User: The target is the PEP-utilising enzyme C-terminal domain-containing protein from Listeria booriae.

Target sequence: MRSFEGLLDVAQNLTAAYKLNKEREDLVSKVGSKIKEAAACGKDRIHLCGDLQTRVIDMNLTPELANEGFKMMAFVDSIEISWAKK

Starting nanobody, numbered sequentially: QVQLQESGGGLVQAGGSLTLSCAVSGLTFSRYHMGWFRQAPGKEREFVAAIYALDDDTYYTDSVKGRFTISRDNAKNTVFLQMNSLKPEDTAVYYCAAPYWLGIISVTGKGADYYWGQGTQVTVSS

The predicted pose of the binder on its target:
């Protein structure tokens, strides 16, 4: 069985990686849309609560947002994402 | 492995000044937001100040705005807290903190989210 040895684990891992990448892309799009919607209304920050708060941390979005210049502060029940000018 | 070591605490009269320092090792310092917290006797640890990585922007709790200044020196892996116009209410153990996650810092003082220093005592006499 050399040609199929370990293939089940490889196939399962590749499928899981695809699903995680897709989930992450969907999260990036959702957060990006919330930022754009708030900015279009003249705001300079948003607050993410609940599931979005948890997923932003779990999917490790905060370094990428910070590298673009967004500032993030965690409060008790929310994450504030700010693009306010100094 | 990660170590934060505070220094510069002491006894000072009300209206006086102190500078706290925190030497950081075991992480890529320039990538981490940094913060100061304090804990007075019988009270919960509370947020004091934060300084962001990259742009060095700052955030302060209301009670210290205009009196305290947080700063950092990435070449020395050191964060500072300049404390001016000290009041007896500022008496506390001051802790340097680095969040576990890059790109965010929290105003909550929960230990599971931070690397902590050992603390340095600041006592302000009236």
């Amino acid at each position: 069985m050399r040609s199929f040895e370990g293939l089940l684990d490889v196939a399962q891992n590749l499928t899981a990686a695809y699903k995680l990448n897709k989930e992450r892309e969907d999260l990036v799009s959702k957060v990006g849309s919330k930022i754009k919607e708030a900015a279009a209304c003249g705001k300079d920050r948003i607050h993410l609560c609940g599931d979005l708060q948890t997923r932003v941390i779990d999917m490790n979005l905060t370094p990428e947002l910070a590298n673009e210049g967004f500032k993030m502060m965690a409060f008790v029940d929310s994450i504030e994402i700010s693009w306010a000018k100094k | 492995q990660v170590q934060l070591q505070e220094s510069g605490g002491g006894l000072v009269q009300a209206g006086g000044s102190l500078t706290l320092s925190c030497a950081v090792s075991g992480l890529t310092f320039s990538r981490y937001h940094m913060g100061w917290f304090r804990q007075a006797p019988g009270k919960e640890r509370e947020f004091v100040a934060a300084i962001y990585a990259l742009d060095d922007d700052t955030y302060y709790t209301d009670s210290v705005k205009g009196r305290f200044t947080i700063s950092r020196d990435n070449a020395k892996n050191t964060v500072f807290l300049q404390m001016n116009s000290l009041k007896p209410e500022d008496t506390a153990v001051y802790y340097c903190a680095a969040p576990y996650w890059l790109g965010i810092i929290s105003v909550t003082g929960k230990g599971a989210d931070y690397y902590w220093g050992q603390g340095t005592q600041v006592t302000v006499s009236s």

All structures and binding outcomes here come from computed models, not measurements.

Gain, loss or no change from L102G+V107T? The binder's Leu102 meets target Pro63 and hydrogen-bonds through its backbone to Thr62. Its Val107 lies against target Met73 and Phe75 and pairs backbones with Ala74.

Advisor: A large predicted loss. No reliable bound arrangement emerges. Both edits remove hydrophobic surface, but their effects cannot be separated.

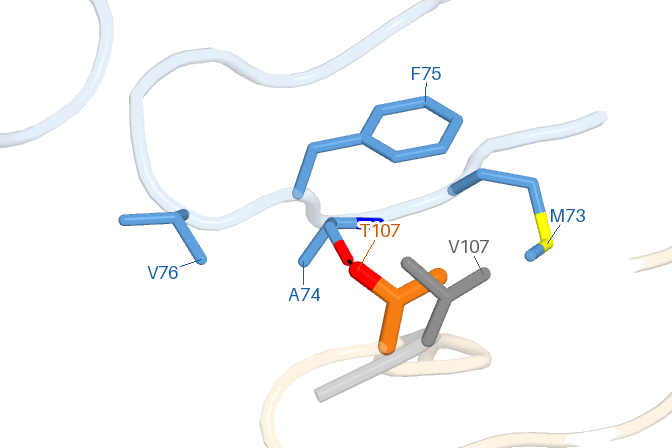
V107T by target Met73, Ala74, Phe75 and Val76, with the old side chain gray, the new one orange and target residues blue. Here and below, any dashes link polar atoms that lie close in one sampled model; some don't hold up in repeat predictions, and the text doesn't count them.

User: If we make D55Q+I105L, do we lose affinity? Asp55 forms a salt bridge with target Lys71, while Ile105 touches target Met73 and pairs backbones with Ala74.

Advisor: Yes, predicted affinity falls sharply, and the binder's placement becomes uncertain. Glutamine gives up the charge, and leucine may suit an extended backbone less than beta-branched isoleucine.

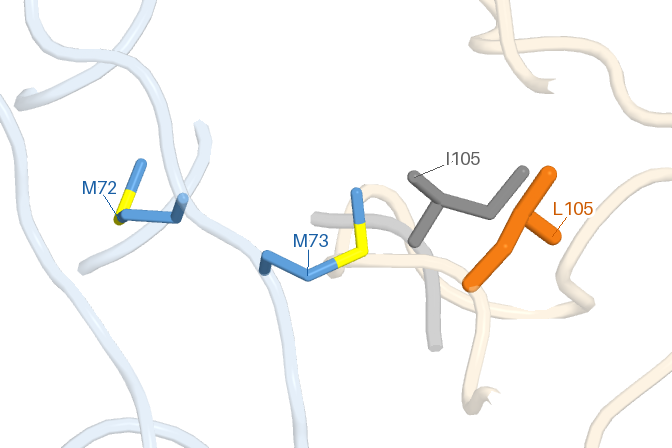
I105L, overlaid on the earlier pose, by target Met72 and Met73.

User: Can you tell me whether Y52F+W101H+V107T improves or worsens binding? Tyr52 contacts target Lys71, Trp101 target Ile57, and Val107 target Met73, Ala74 and Phe75.

Advisor: It improves predicted binding and becomes the best design so far. Phe52 adds target Met73, and His101 keeps target Ile57. Thr107 leaves Met73 but gains a hydrogen bond to the target's Ala74 backbone. Threonine plausibly suits this spot by combining valine's shape with a hydroxyl, though the edits share the credit.

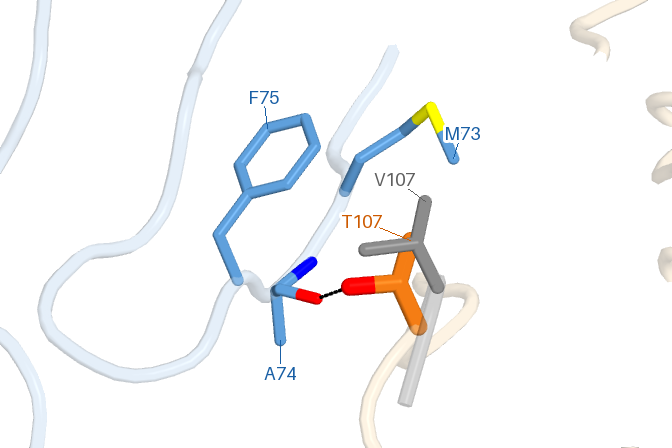
V107T by target Met73, Ala74 and Phe75.

User: Gain, loss or no change from Y59R+I104P? Tyr59 rests on target Met73 and Phe75, and Ile104 on target Ile57, Thr62, Met72, Met73, Ala74 and Ile79.

Advisor: A predicted loss. Arg59 keeps target Met73 and forms a salt bridge with Glu80, but nears the positive Arg45. Pro104 retains only target Thr62 and Met72, and the binder's His101 and Leu102 lose their Ile57 contact and Thr62 bond. Reduced packing may contribute.

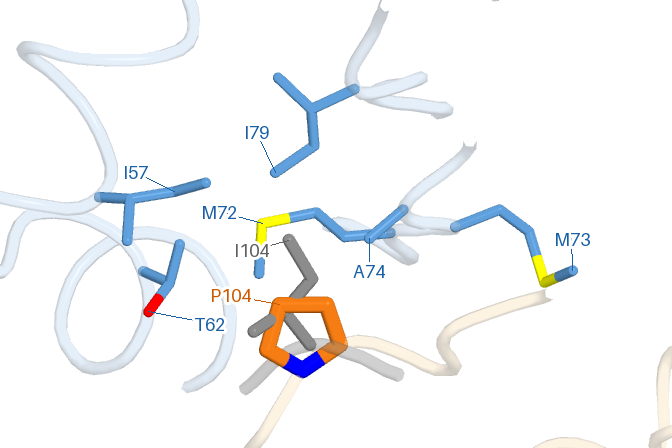
I104P among target Ile57, Thr62, Met72, Met73, Ala74 and Ile79.

User: If we make L102S+T107K, do we lose affinity? Leu102 meets target Thr62 and Pro63; Thr107 bonds to target Ala74 and touches Phe75.

Advisor: Yes, predicted affinity drops steeply, with no dependable pose. Serine offers less hydrophobic surface, and a long, charged lysine probably cannot mimic threonine's close fit.

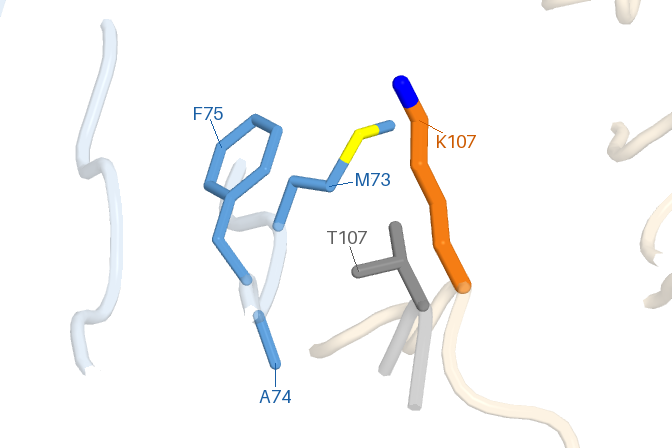
T107K by target Met73, Ala74 and Phe75.

User: Can you tell me whether F52L+L102E improves or worsens binding? Phe52 lies against target Lys71 and Met73, and Leu102 against target Pro63.

Advisor: It greatly worsens predicted binding, leaving no trustworthy complex. Losing the aromatic ring or putting a charge beside the nonpolar Pro63 could each be responsible.

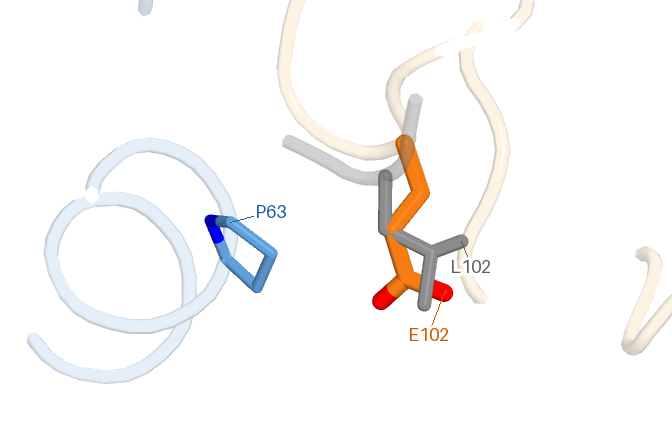
L102E by target Pro63.

User: Gain, loss or no change from F52Y+T107P? Phe52 contacts target Lys71 and Met73, and Thr107 target Ala74 and Phe75.

Advisor: A large predicted loss, with the docking unresolved. The starting binder docks with Tyr52, so proline is the likelier cause: it has neither a backbone NH nor a hydroxyl to offer target Ala74.

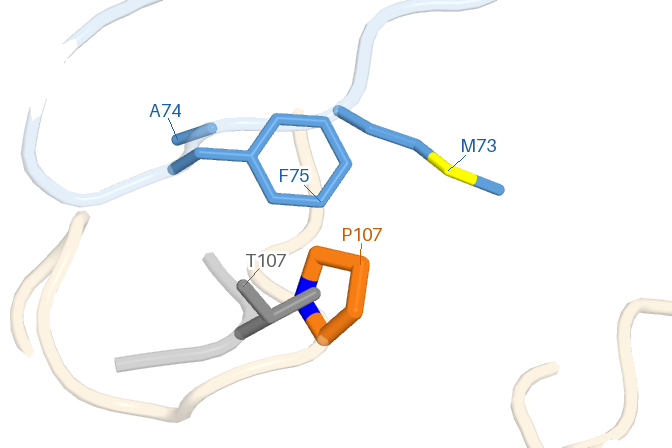
T107P by target Met73, Ala74 and Phe75.

User: If we make Y100D+L102G+I104P, do we lose affinity? Tyr100 has no stable target contact, Leu102 meets target Thr62 and Pro63, and Ile104 covers the patch around target Met72.

Advisor: Yes, predicted affinity falls. Asp100 stays off the target, and Gly102 only grazes target Pro63 and Ala66. Pro104 touches target Thr62, Met72, Ala74 and Ile79, while His101 loses target Ile57. Shrinking two interface side chains together may be costly.

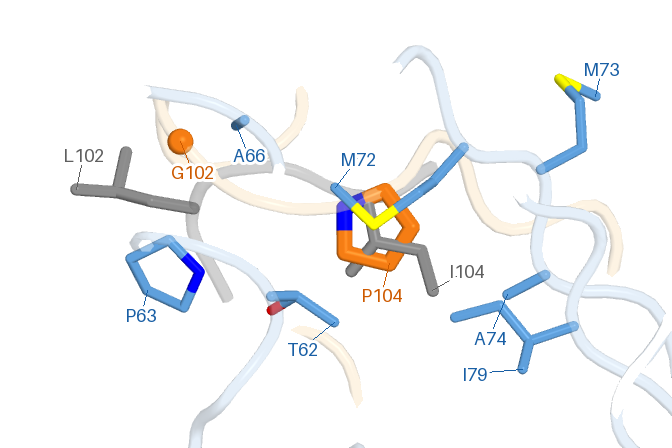
I104P and L102G by target Thr62, Pro63, Met72, Ala74 and Ile79.

User: Can you tell me whether L102V+S106D improves or worsens binding? Leu102 contacts target Thr62 and Pro63, and Ser106 just brushes target Ala74.

Advisor: It worsens predicted binding. Val102 hardly reaches target Thr62 and Pro63, while Asp106 presses against target Ala74. Shorter reach or a charge without a partner could explain it.

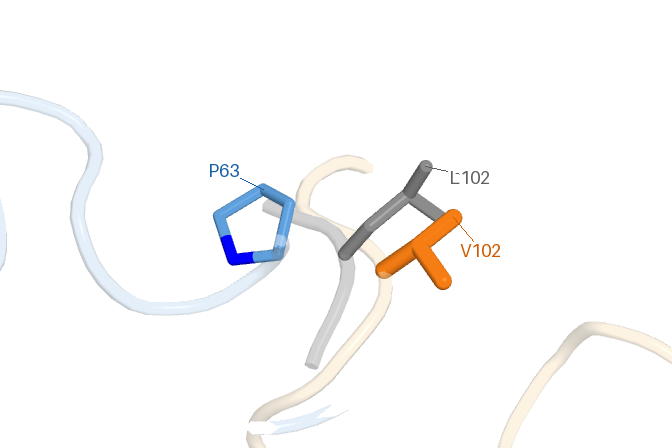
L102V by target Pro63.

User: Gain, loss or no change from P99V+I104P? Pro99 makes no lasting target contact; Ile104 spans target Ile57, Thr62, Met72, Met73, Ala74 and Ile79.

Advisor: A predicted gain, making this the best design so far. Val99 stays off the target, and Pro104 sits on target Thr62, Met72 and Ala74. The binder's Asp55 adds packing with target Lys71, but the Ile57 contact and Thr62 bond disappear. Contacts hardly explain the gain. Since I104P loses with other partners, moving the proline from 99 to 104 may favorably reshape the CDR3 loop.

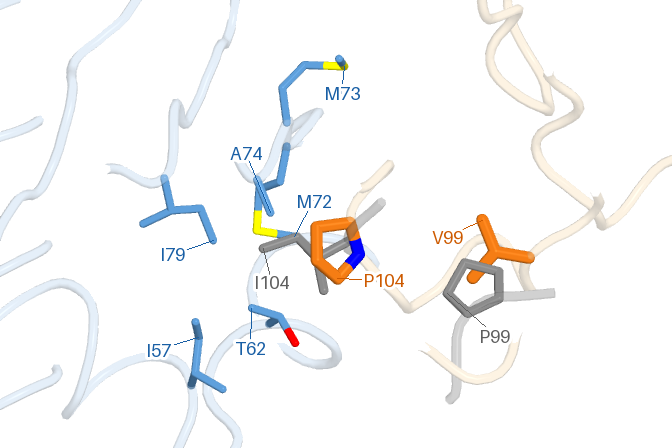
I104P and P99V, with target Ile57, Thr62, Met72, Met73, Ala74 and Ile79.

User: If we make F52Y+H101Y+P104I, do we lose affinity? Phe52 now touches target Lys71, Met72 and Met73, His101 skims target Ala66, and Pro104 meets target Thr62, Met72 and Ala74.

Advisor: Yes, predicted affinity falls sharply. Tyr52 bonds to the target's Met72 backbone, Tyr101 remains peripheral, and Ile104 regains target Met73 and Ile79 but leaves Thr62. The binder's Ile105 loses its backbone bond to target Met72, which may matter more than the added packing.

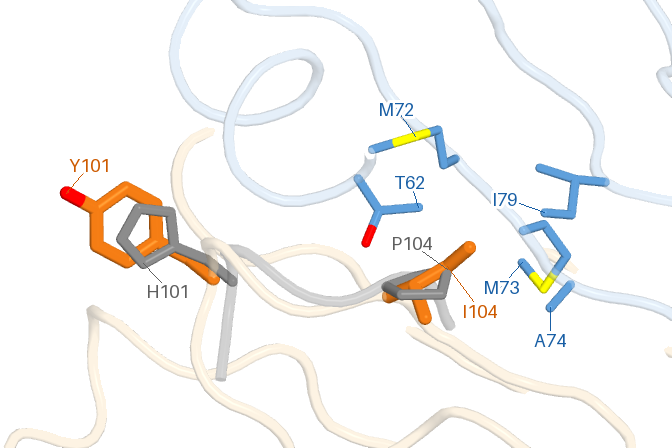
P104I and H101Y, with target Thr62, Met72, Met73, Ala74 and Ile79.

User: Can you tell me whether Y100D+L102G improves or worsens binding? Tyr100 has no regular target partner, and Leu102 touches target Pro63.

Advisor: Neither; it looks neutral in the predictions and is not kept. Asp100 stays clear of the target, Gly102 bonds through its backbone to target Thr62, and Pro104 reaches target Ile79. These contacts may offset the missing leucine.

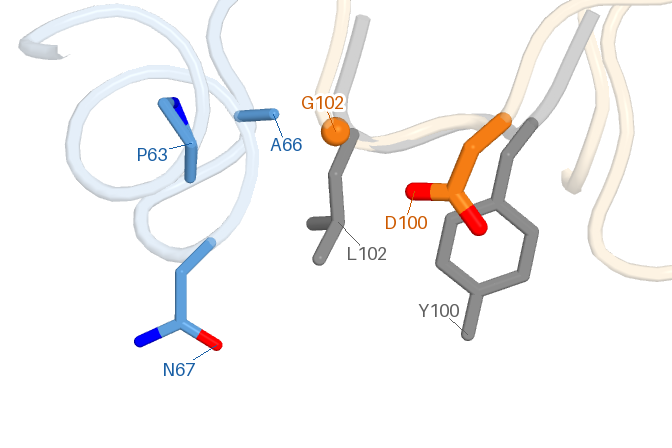
L102G and Y100D, with target Pro63, Ala66 and Asn67.

User: Gain, loss or no change from L102G+T108A+D113Y? Leu102 meets target Pro63, Thr108 meets target Val76, and Asp113 has no stable target contact.

Advisor: A large predicted loss. Gly102 makes only glancing contacts, Ala108 loses target Val76, and Tyr113 stays off the interface. L102G is tolerated in the previous design, so suspicion falls on the lost Val76 packing or an indirect effect of Tyr113.

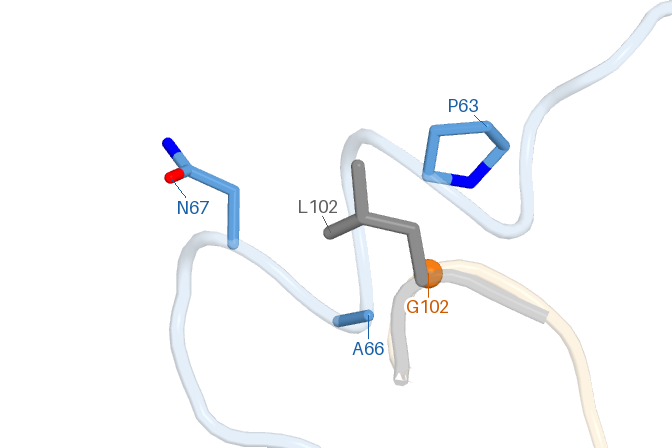
L102G by target Pro63, Ala66 and Asn67.

User: If we make D56N+Y59E+S106T, do we lose affinity? Asp56 brushes target Lys86, Tyr59 rests on target Met73 and Phe75, and Ser106 grazes target Ala74.

Advisor: Yes, predicted affinity drops steeply. Asn56 remains marginal, Thr106 leans on target Ala74, and the binder's Asp57 leaves target Lys86. Glu59 keeps target Met73 but loses Phe75 and approaches Glu80, so charge repulsion is a plausible contributor.

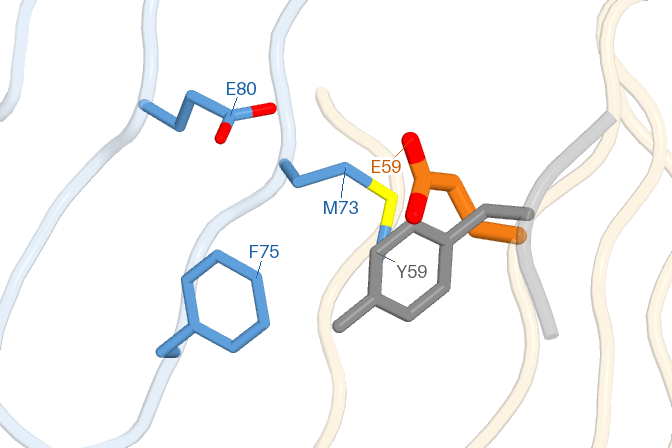
Y59E by target Met73, Phe75 and Glu80.

User: Can you tell me whether F52Y+I105M+T107P improves or worsens binding? Phe52 touches target Lys71 through Met73. Ile105 contacts target Met73 and pairs backbones with Met72 and Ala74, while Thr107 also bonds to Ala74.

Advisor: It greatly worsens predicted binding, and no credible pose remains. Proline at 107 probably disrupts the backbone pairing again, though the other edits may contribute.

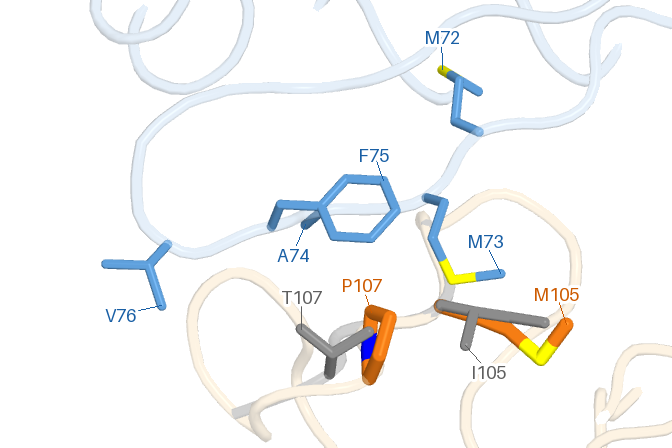
T107P and I105M along target Met72 through Val76.

User: Gain, loss or no change from Y59R+L102G? Tyr59 contacts target Met73 and Phe75, and Leu102 target Pro63.

Advisor: No clear predicted change, so neither edit is kept. Arg59 holds target Met73 but sits near the positive Arg45 and Lys71. Gly102 only skims the target, while Pro104 reaches target Ile79. Small effects may be cancelling.

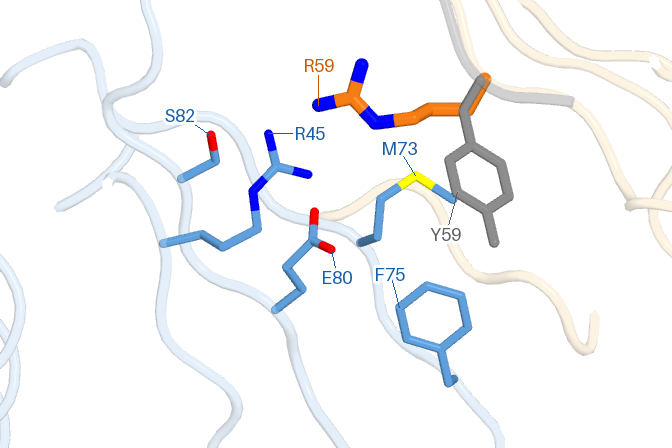
Y59R by target Arg45, Met73, Phe75, Glu80 and Ser82.

User: If we make Y59R+Y100D, do we lose affinity? Tyr59 lies on target Met73 and Phe75, and Tyr100 makes no lasting target contact.

Advisor: No, we gain predicted affinity, and this becomes the best design so far. Arg59 keeps target Met73, which the binder's framework Phe47 now also touches. With Arg59 still near like charges and Asp100 off the target, contacts explain little. Each edit is neutral when paired with L102G, so keeping Leu102 may let their benefit show.

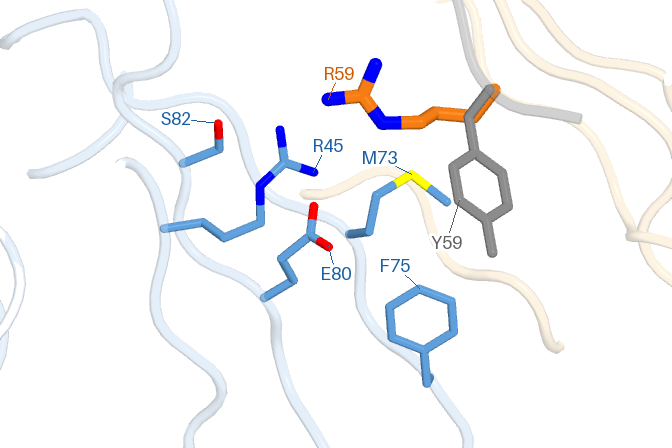
Y59R beside target Arg45, Met73, Phe75, Glu80 and Ser82.

User: Can you tell me whether P104G+S106D improves or worsens binding? Pro104 sits on target Thr62, Met72 and Ala74, and Ser106 lightly touches Ala74.

Advisor: It worsens predicted binding. Gly104 scarcely meets target Thr62 and Met72, Asp106 contacts target Ala74, and Phe52 loses target Met73. Glycine may loosen the loop, though S106D also appears in an earlier loss.

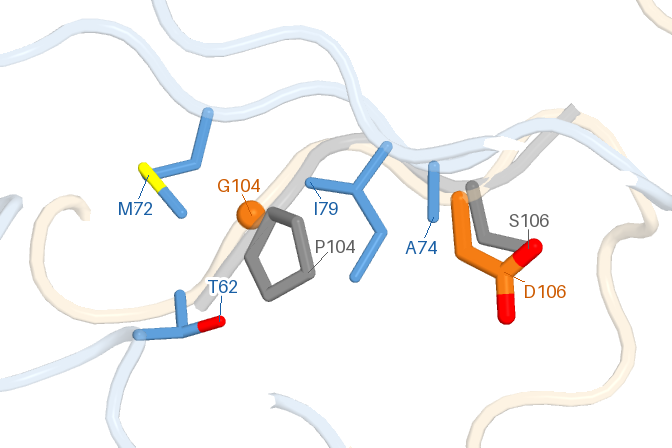
P104G and S106D by target Thr62, Met72, Ala74 and Ile79.

User: Gain, loss or no change from L102V+I105A? Leu102 touches target Pro63; Ile105 touches target Met73 and pairs backbones with Met72 and Ala74.

Advisor: A predicted loss. The smaller residues keep these contacts but probably bury less hydrophobic surface. The binder's Asp55 also loses a backbone bond to target Lys86.

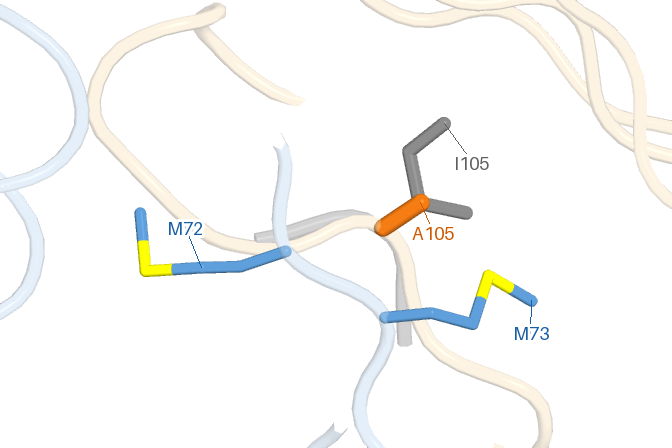
I105A by target Met72 and Met73.

User: Which design is best overall, and what does this target want?

Advisor: The best carries Y52F+Y59R+P99V+Y100D+W101H+I104P+V107T. It is predicted to bind far better than the start, with a confidently modelled interface.

Final sequence: QVQLQESGGGLVQAGGSLTLSCAVSGLTFSRYHMGWFRQAPGKEREFVAAIFALDDDTRYTDSVKGRFTISRDNAKNTVFLQMNSLKPEDTAVYYCAAVDHLGPISTTGKGADYYWGQGTQVTVSS

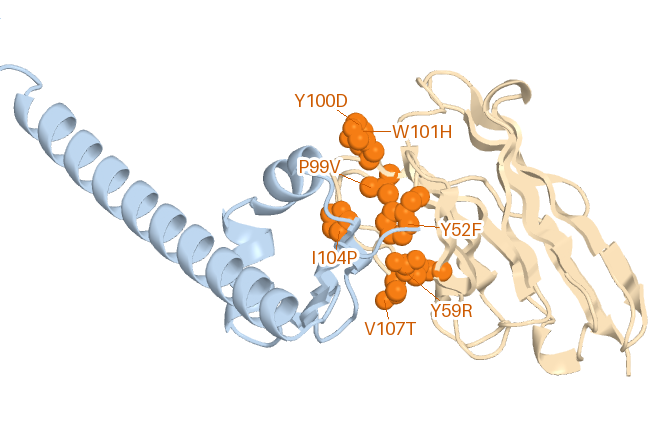
The final complex, with the target pale blue, the binder pale orange and side chains changed from the start as orange spheres.

The predictions favor a CDR3 that pairs backbones with the target's strand at Met72 and Ala74, using beta-branched Ile105 and Thr107, the latter also touching target Phe75. Around these, they favor nonpolar packing: Leu102 on target Pro63, Pro104 on target Thr62, Met72 and Ala74 when accompanied by Val99, and Thr108 on target Val76. Target Met73 is covered by the binder's Phe47, Phe52, Arg59 and Ile105, while acidic Asp55 and Asp57 meet target Lys71 and Lys86.

They disfavor designs with proline or lysine at binder position 107, glutamate at 59, replacements for Ile105 or Ser106, polar residues at 102, or glycine at 104. Every edit comes in combination, so these preferences are inferences that may depend on the rest of the binder.